Side-chain swaps in an antibody Fv against an archaeal CARDB domain-containing protein

The target was a CARDB domain-containing protein from a Euryarchaeota archaeon: MAPPPGIGVPSTGTILLTLENPTSAEETVRILIDDSEVAKLTIPAGATQRASLPIGISAGPATPTSLEAVTAGGKRLQQSVTLVPGGAVPVSLRLE

The starting design was an antibody Fv: VH: EVQLVESGAEVKKPGSSVKVSCKASGGTFSNYAITWVRQAPGQGLEWVGGFYPIRRSTNYAQKFQGRVTITADESTSTAYMELTSLTSEDTAVYYCARIDILMPPAFDPWGQGTLVTVSS VL: DIQLTQSPSSLSASVGDRVTITCQASQDILGYLNWYQQKPGKAPNLLIYDASKLQTGVPSRFRGSGSGTDFTFTISSLQPEDIATYYCQQSFLSPYTFGQGTRLEIK

Folding the sequences together gives this model.
Amino acid sequence: MAPPPGIGVPSTGTILLTLENPTSAEETVRILIDDSEVAKLTIPAGATQRASLPIGISAGPATPTSLEAVTAGGKRLQQSVTLVPGGAVPVSLRLE
Amino acid sequence: EVQLVESGAEVKKPGSSVKVSCKASGGTFSNYAITWVRQAPGQGLEWVGGFYPIRRSTNYAQKFQGRVTITADESTSTAYMELTSLTSEDTAVYYCARIDILMPPAFDPWGQGTLVTVSS
Amino acid sequence: DIQLTQSPSSLSASVGDRVTITCQASQDILGYLNWYQQKPGKAPNLLIYDASKLQTGVPSRFRGSGSGTDFTFTISSLQPEDIATYYCQQSFLSPYTFGQGTRLEIK
């Protein structure tokens, strides 16, 4: 999404994601931001994946944002975060 | 293996603009942020700004707000940095670098650098 | 903006010496700190990411440690090819910022 005309400052907030796969099987996880898929991660059995998700956000001081991780088997992990321009929010999710 | 190749050196007059390109190979931009860092002769590294693929956003260092535009063309795997209203203080080597969003954030790899010289 | 202050600004050491460079952040950046080596005329090269993790292909004499605001970079046994300028860089908050650099020379 491009910013509207007349707004001169791009806005990005960042989720610093830690995603742990403690299971005995490789997991492929879809990452959704506000219900839109933005990435897929393949996480080996017993591994932890870290990702930097810098996300364009609307104008304004704070943007509520939904983060969801969905496994191929349909398991869902969801967390709400609030992003601000230039801000970072660490998020840890553990697959079970 | 991802490699970043930048456009050739530029000599510019004050008041003009420059547009430096950065072409990636060995991957797609959908998983990468592209960032720009400059280095004036004999000086340290200074972050200019970056293009981030999730919702296609940009951030710029305050010093460059209003003078810099960073864009990307996913079909050609090429990012661009345009800097306007050049002065002699903009003389520097301009590097592009990748941030892999599937990894802890770090700049790797870097382009070879593009020397931009601003002189009257 | 997050300011990073490196110490020392320059350093002269002999081959085989242990070299230590510090980086202090103006606020807590958890562990989101990287170290780069830059040789004259070349682009910087990533050595250490995530405070302490060694990038693939980097010799084990290079080490990083620290968290929060205080970080340390060490070369356990200095080699002639380690002549370079070393930079810390935080990747916690945009704008991503660099320390002022440490120029390392061999005596």
């Amino acid at each position: 999404m491009a910013p509207p005309p007349g707004i001169g400052v791009p806005s990005t907030g960042t989720i610093l994601l830690t995603l742990e796969n403690p299971t005995s099987a490789e997991e492929t996880v879809r990452i959704l931001i506000d219900d839109s898929e933005v990435a897929k991660l393949t996480i080996p059995a017993g591994a932890t994946q870290r990702a930097s998700l810098p996300i364009g956000i609307s104008a304004g001081p704070a943007t509520p944002t939904s983060l969801e991780a969905v496994t191929a088997g349909g398991k869902r992990l969801q967390q709400s975060v609030t992003l601000v321009p230039g801000g970072a929010v660490p998020v840890s999710l553990r697959l079970e | 293996e991802v490699q970043l190749v930048e456009s050739g050196a530029e000599v510019k007059k004050p008041g003009s603009s420059v547009k430096v390109s950065c072409k990636a190979s060995g991957g797609t931009f959908s998983n990468y942020a592209i960032t720009w860092v400059r280095q004036a002769p004999g000086q340290g590294l200074e972050w200019v700004g970056g293009f981030y693929p999730i919702r296609r956003s940009t951030n710029y260092a305050q010093k460059f707000q209003g003078r810099v535009t960073i864009t990307a063309d996913e079909s050609t795997s090429t990012a661009y940095m345009e800097l306007t209203s050049l002065t002699s203080e903009d003389t520097a080597v301009y590097y592009c670098a990748r941030i892999d969003i599937l990894m802890p954030p770090a700049f790797d790899p870097w382009g070879q650098g593009t020397l931009v010289t601003v002189s009257s | 903006d997050i300011q990073l202050t490196q110490s020392p600004s320059s350093l002269s050491a002999s081959v085989g010496d242990r070299v230590t460079i510090t980086c202090q952040a103006s606020q807590d950046i958890l562990g989101y700190l990287n170290w780069y080596q830059q040789k004259p005329g070349k682009a910087p090269n990533l050595l250490i990411y995530d405070a302490s993790k060694l990038q693939t292909g980097v010799p084990s004499r290079f080490r990083g440690s620290g968290s929060g605001t205080d970080f340390t970079f060490t070369i356990s046994s200095l080699q002639p090819e380690d002549i370079a300028t070393y930079y810390c860089q935080q990747s916690f908050l945009s704008p991503y910022t660099f320390g002022q650099g440490t120029r390392l020379e061999i005596k």

All structures and binding outcomes were computed predictions, and none was measured. Residues are numbered sequentially along each chain. Each variant was made from, and compared with, the best design so far, called the incumbent.

In the starting model, CDR-H2 covered a hydrophobic patch. VH I54 lay against target V38, L53 and I55, VH Y52 rested on target P54, and VH R55 formed a salt bridge with target D34. CDR-H3 followed the target strand from Q49 to S52, making backbone hydrogen bonds to it. Target R50 met VH P104, VL Y32 and VL D50, while VL Y32 and F92 shared target L16.

1. The first variant swapped I to W at VH position 54 and T to V at VH position 58. The isoleucine had filled the hydrophobic patch and bonded backbone to backbone with target G56; the threonine had grazed target P10, S11 and T12. Against the incumbent, the pair was predicted to make a poorer binder and was dropped. No reliable pose emerged, so crowding by the bulky tryptophan remained a guess.

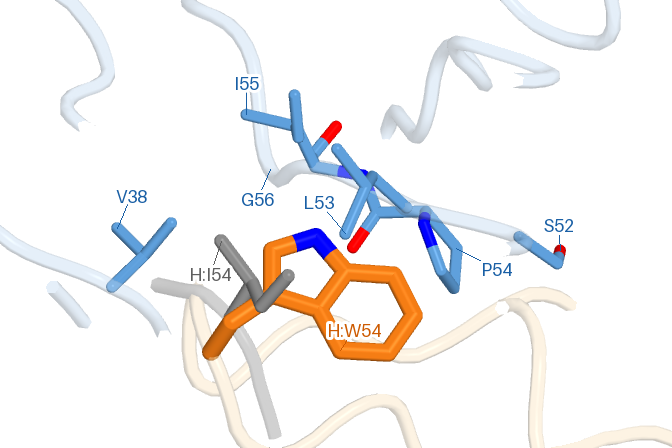
VH I to W at position 54, overlaid on the earlier pose, with the old side chain gray, the new one orange, and target residues including V38, L53 and I55 blue. Each close-up shows one of several predicted models, with close polar atoms joined by dashes; a bond that most other predictions lack is treated as absent in the text.

2. This variant swapped Y to F at VH position 52 and S to P at VL position 94. The tyrosine had rested on target P54, and the serine had scarcely reached target G86. The swaps were expected to improve binding, and the variant became the incumbent. The pose shifted, both new residues met target P54, and the VH T58 backbone bonded to target T12. Two nonpolar rings plausibly suited the target proline, though neither swap was tested alone.

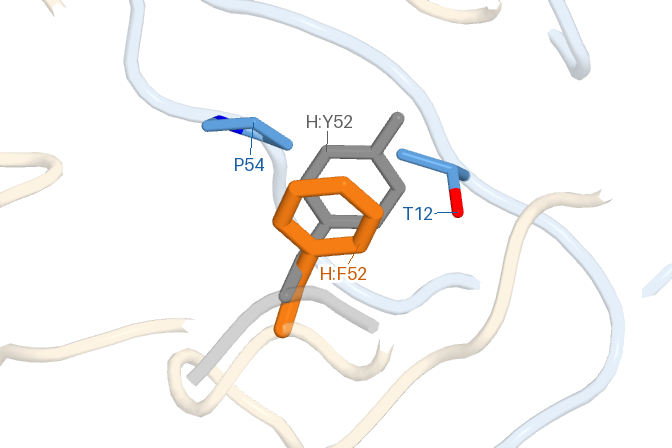
VH Y to F at position 52, with target T12 and P54.

3. The swap was L to K at VL position 93, where leucine had leaned on target A88. With it, the prediction was that binding would improve, and it was carried forward. The lysine lay along target T14 and hydrogen-bonded to the target G86 backbone, although the VH T58 bond disappeared. A long chain with a polar tip probably fitted this partly polar spot better.

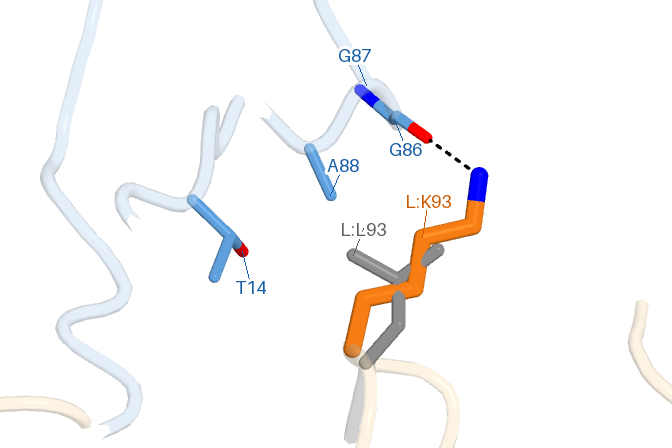
VL L to K at position 93, with target T14, G86 and A88.

4. Two VL swaps came together, Y to L at position 32 and P to I at position 94. The tyrosine had spanned target L16, R50, A51 and S52, and the proline had met target P54. When introduced, they impaired modelled binding and were discarded. The leucine reached only target L16 and R50, the isoleucine lay on target T12, and hydrogen bonds to target S52 and G86 vanished. New contacts from VL L30 apparently could not compensate.

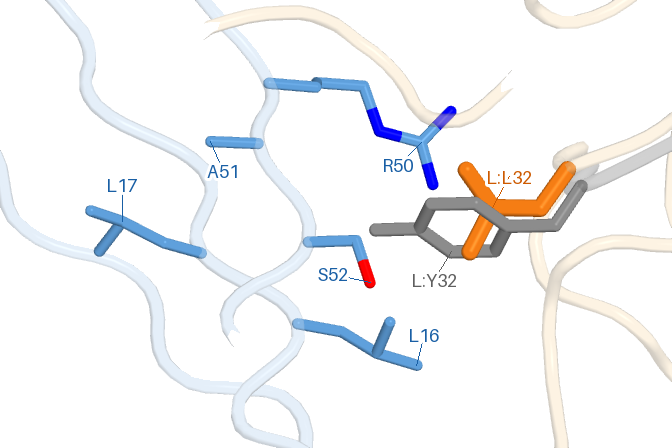
VL Y to L at position 32, with target L16, R50, A51 and S52.

5. The swaps were P to A at VH position 104 and L to G at VL position 30. The proline had pressed on target R50, and the leucine had brushed target L16 and R50. Binding was predicted to be about unchanged, so the incumbent stayed. Both smaller residues only grazed target R50, and VL Y32 lost its packing there. Close packing around this arginine seemed partly dispensable.

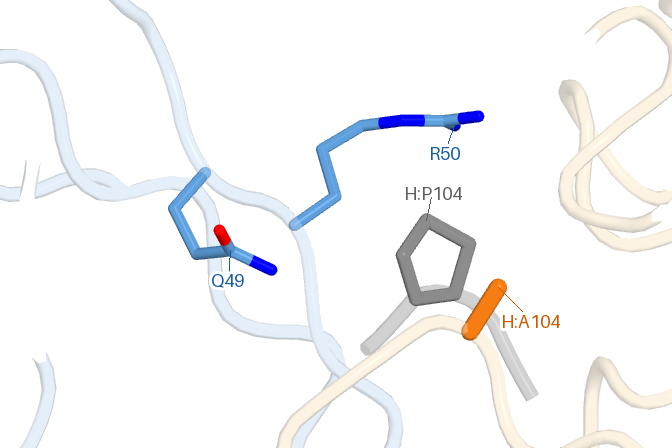
VH P to A at position 104, with target Q49 and R50.

6. This variant swapped F to Y at VH position 52 and I to V at VH position 54. The phenylalanine had covered target P54, and the isoleucine target V38, L53 and I55. The pair was expected to weaken binding and was not kept. Tyrosine still met target P54, but valine lost target L53 and the backbone bond to G56. Hydrogen bonds to target T12 and S52 also went. The shorter side chain, the restored hydroxyl or both may have been responsible.

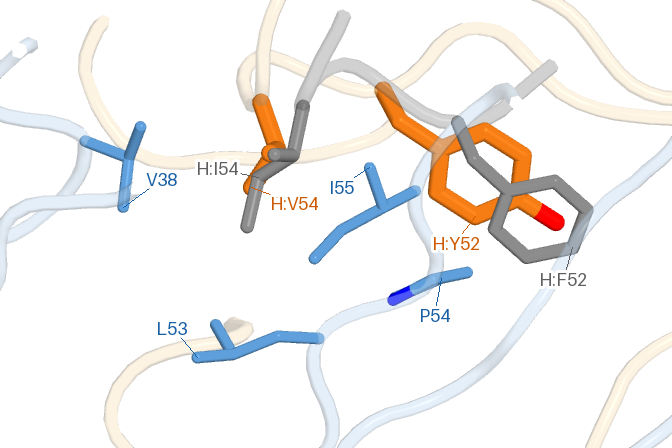
VH I to V at position 54 and F to Y at position 52, with target V38, L53, P54 and I55.

7. The swap was G to R at VL position 31, where glycine had hardly touched target R50. With it, the prediction was that binding would stay about the same, and the incumbent stood. The new arginine lay against target R50, bringing two positive charges close. Added contact and repulsion may have cancelled, or the position may have mattered little.

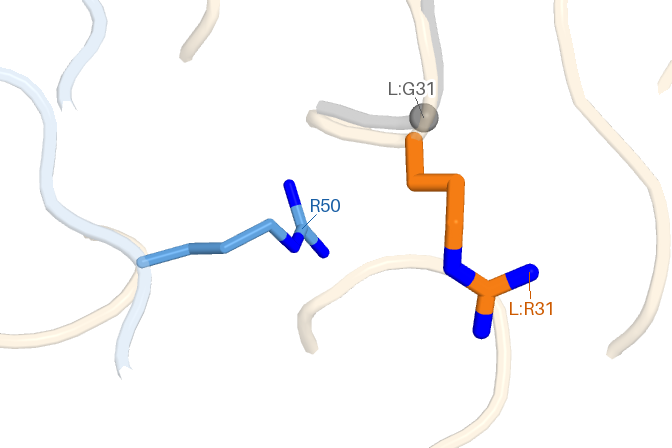
VL G to R at position 31, with target R50.

8. The swap was R to M at VH position 56, where arginine had skimmed target P4. It had essentially no effect on modelled binding and was not adopted. Methionine made only glancing contact with target M1 and P3, suggesting that neither side chain contributed much at this edge.

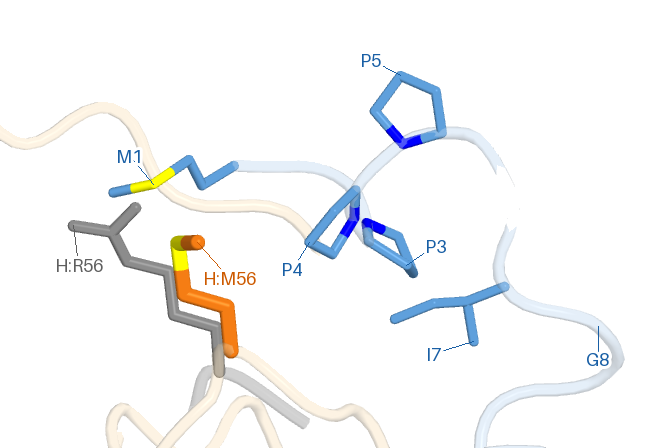
VH R to M at position 56, with target M1, P3 and P4.

9. Two VH swaps were combined, R to Y at position 55 and T to S at position 58. The arginine had paired with target D34 and lain against I55 and G56; the threonine had grazed target P10 and T12. The variant was predicted to be a poorer binder and was set aside. Tyrosine met target V38, P54 and I55, while serine made no lasting contact. The likely costs were the lost salt bridge and the lost backbone bond between VH I54 and target G56.

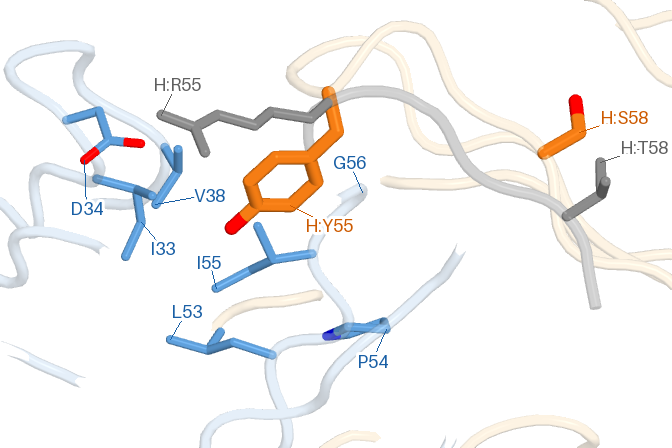
VH R to Y at position 55 and T to S at position 58, with target D34, V38, I55 and G56.

10. The swaps were T to P at VH position 58 and P to S at VL position 94. The threonine had lightly touched target P10 and T12, and the proline had rested on target P54. They were expected to weaken binding greatly and were dropped. The new proline met target P10, but the serine only brushed target T12, and hydrogen bonds rearranged elsewhere. Uncovering target P54 probably hurt, and a stiffer VH backbone may have added to the damage.

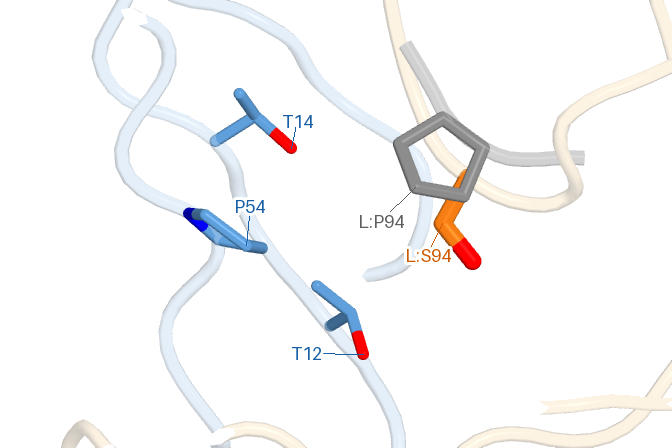
VL P to S at position 94, with target T12, T14 and P54.

11. This variant swapped L to Y at VL position 30 and Y to I at VL position 96. The leucine had grazed target L16 and R50, and the tyrosine target P54. With both swaps, the prediction was that binding would weaken sharply, so the incumbent remained. The pose was too uncertain for contacts to explain the result.

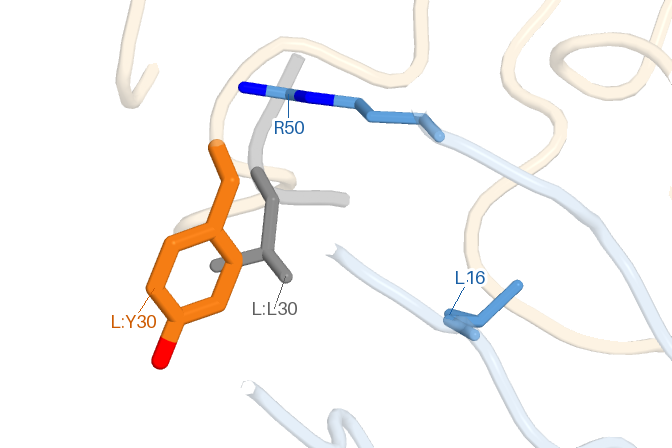
VL L to Y at position 30, with target L16 and R50.

12. The swaps were I to M at VH position 101 and L to D at VL position 30. The isoleucine had sat loosely along target A51 to P54, and the leucine near target L16 and R50. Together they improved modelled binding, giving a new incumbent. Methionine settled on target P54, and aspartate formed a salt bridge with target R50. The reach of an unbranched chain and the complementary charge could each have helped.

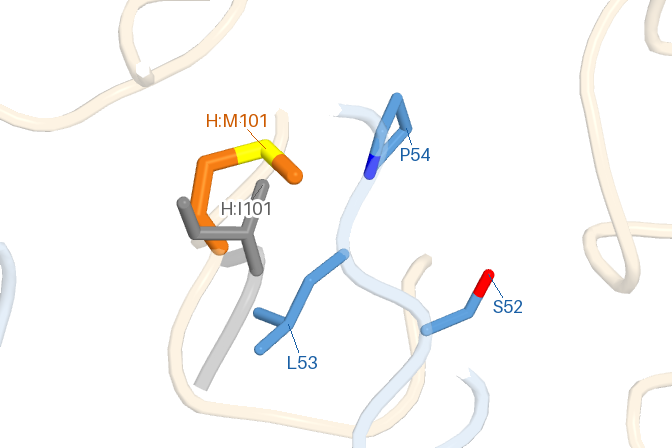
VH I to M at position 101, with target S52, L53 and P54.

13. Two VH swaps came together, S to A at position 57 and P to L at position 105. The serine had hydrogen-bonded to target T12, and the proline had touched target S52. They were predicted to make a better binder, and both were kept. Alanine gave up the bond, but VH N59 and F52 engaged target T12 instead. Leucine spanned target S52 and P54, and VH M101 gained a backbone bond to target S52. These gains apparently outweighed VL Y32 losing target A51 and S52.

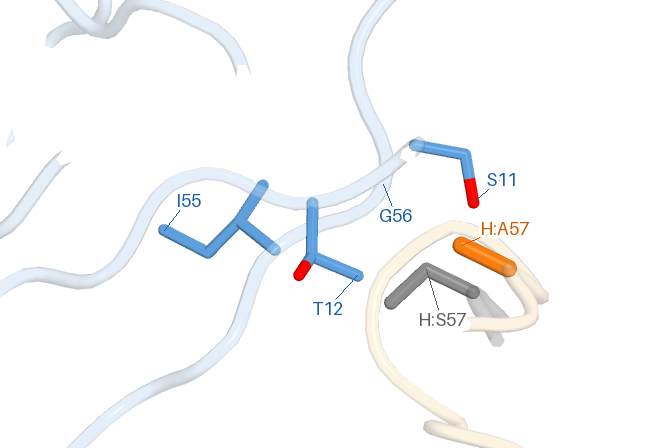
VH S to A at position 57, with target S11, T12 and G56.

14. This variant swapped P to G at VH position 104 and Y to F at VL position 32. The proline had covered target R50, A51 and S52, and the tyrosine target L16 and R50. The pair was expected to weaken binding and was discarded. Glycine merely brushed target S52, and phenylalanine kept only target L16. VH L102 also lost its bond to target Q49, and VL D50 its packing on target R50. A more flexible loop, a missing hydroxyl or both may have loosened the hold along this strand.

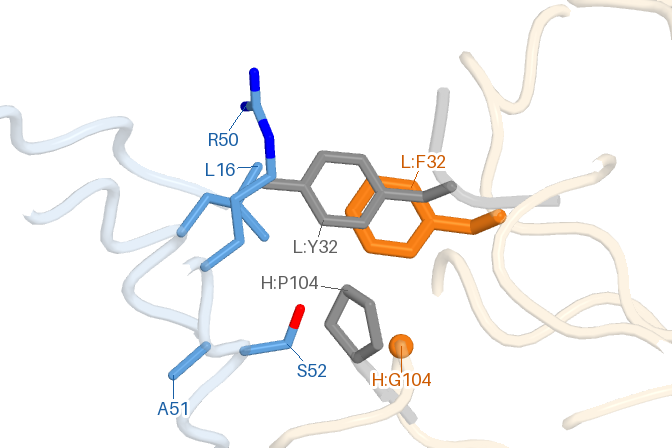
VL Y to F at position 32 and VH P to G at position 104, with target L16, R50, A51 and S52.

15. The swaps were I to L at VH position 54 and L to Y at VH position 105. The isoleucine had occupied the hydrophobic patch, and the leucine had spanned target S52 and P54. With them, the prediction was that binding would weaken greatly, and neither was kept. Both new residues retained the old partners, and only the packing of VH R55 on target D34 disappeared. The contacts did not account for so large a drop.

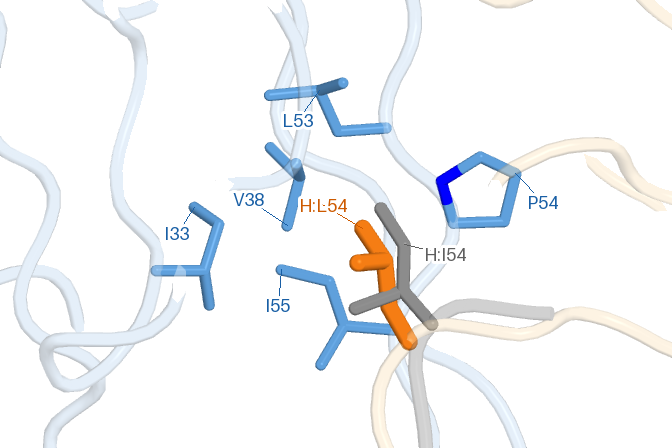
VH I to L at position 54, with target V38, L53 and I55.

16. Two VL swaps were combined, G to R at position 31 and Y to R at position 96. The glycine had skimmed target R50, and the tyrosine target T14 and P54. They severely impaired modelled binding and were dropped. VL R31 again lay against the like charge of target R50, VL R96 hardly reached target P54, and VH R55 lost its packing on target D34. Since the position 31 swap alone had been neutral in an earlier incumbent, position 96 was the likelier cause, perhaps because its ring supported the junction of VH and VL.

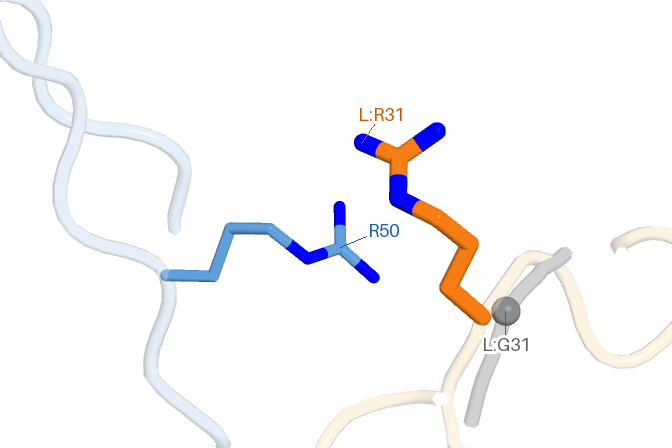
VL G to R at position 31, beside target R50.

17. The swap was G to L at VL position 31, where glycine had made only faint contact with target R50. It was predicted to leave binding about unchanged, so the incumbent stayed. Leucine rested on target R50 without any charge conflict, suggesting that extra contact from this position was worth little.

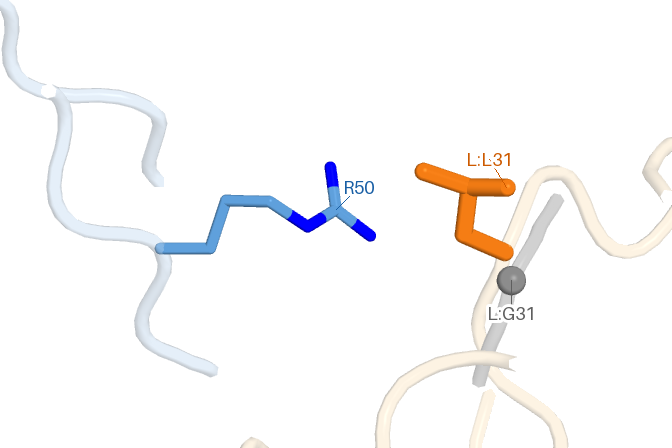
VL G to L at position 31, with target R50.

The best design overall was variant 13, predicted to bind far better than the start and modelled with a confident interface: VH: EVQLVESGAEVKKPGSSVKVSCKASGGTFSNYAITWVRQAPGQGLEWVGGFFPIRRATNYAQKFQGRVTITADESTSTAYMELTSLTSEDTAVYYCARIDMLMPLAFDPWGQGTLVTVSS VL: DIQLTQSPSSLSASVGDRVTITCQASQDIDGYLNWYQQKPGKAPNLLIYDASKLQTGVPSRFRGSGSGTDFTFTISSLQPEDIATYYCQQSFKPPYTFGQGTRLEIK

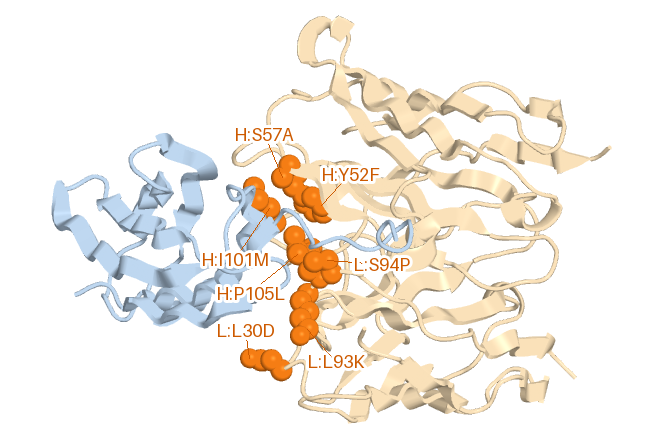
The final complex, with the target pale blue, the binder pale orange, and side chains that differ from the start as orange spheres.

This design carried VH F52, A57, M101 and L105 and VL D30, K93 and P94. Only the lysine was introduced alone, so the other changes shared their credit.

The predictions favored nonpolar side chains around target P54, supplied by VH F52, M101 and L105, with backbone hydrogen bonds from VH positions 54, 101 and 102 to target G56, S52 and Q49. They favored isoleucine at VH position 54 on the patch of target V38, L53 and I55, since every variant replacing it fared worse, though always alongside a second swap. They also favored opposite charges, with VH R55 facing target D34 and VL D30 and D50 facing target R50, and retained the aromatic VL Y32 and F92 over target L16. Lysine and proline were preferred at VL positions 93 and 94, although neither was among the final model's main contacts.

The swaps tried alone at VL position 31 and VH position 56 offered no predicted gain. On the evidence of paired swaps, the changes to avoid were reshaping VH I54, removing the charge of VH R55, and replacing VL Y32, P94 or Y96, even though the last of these scarcely touched the target.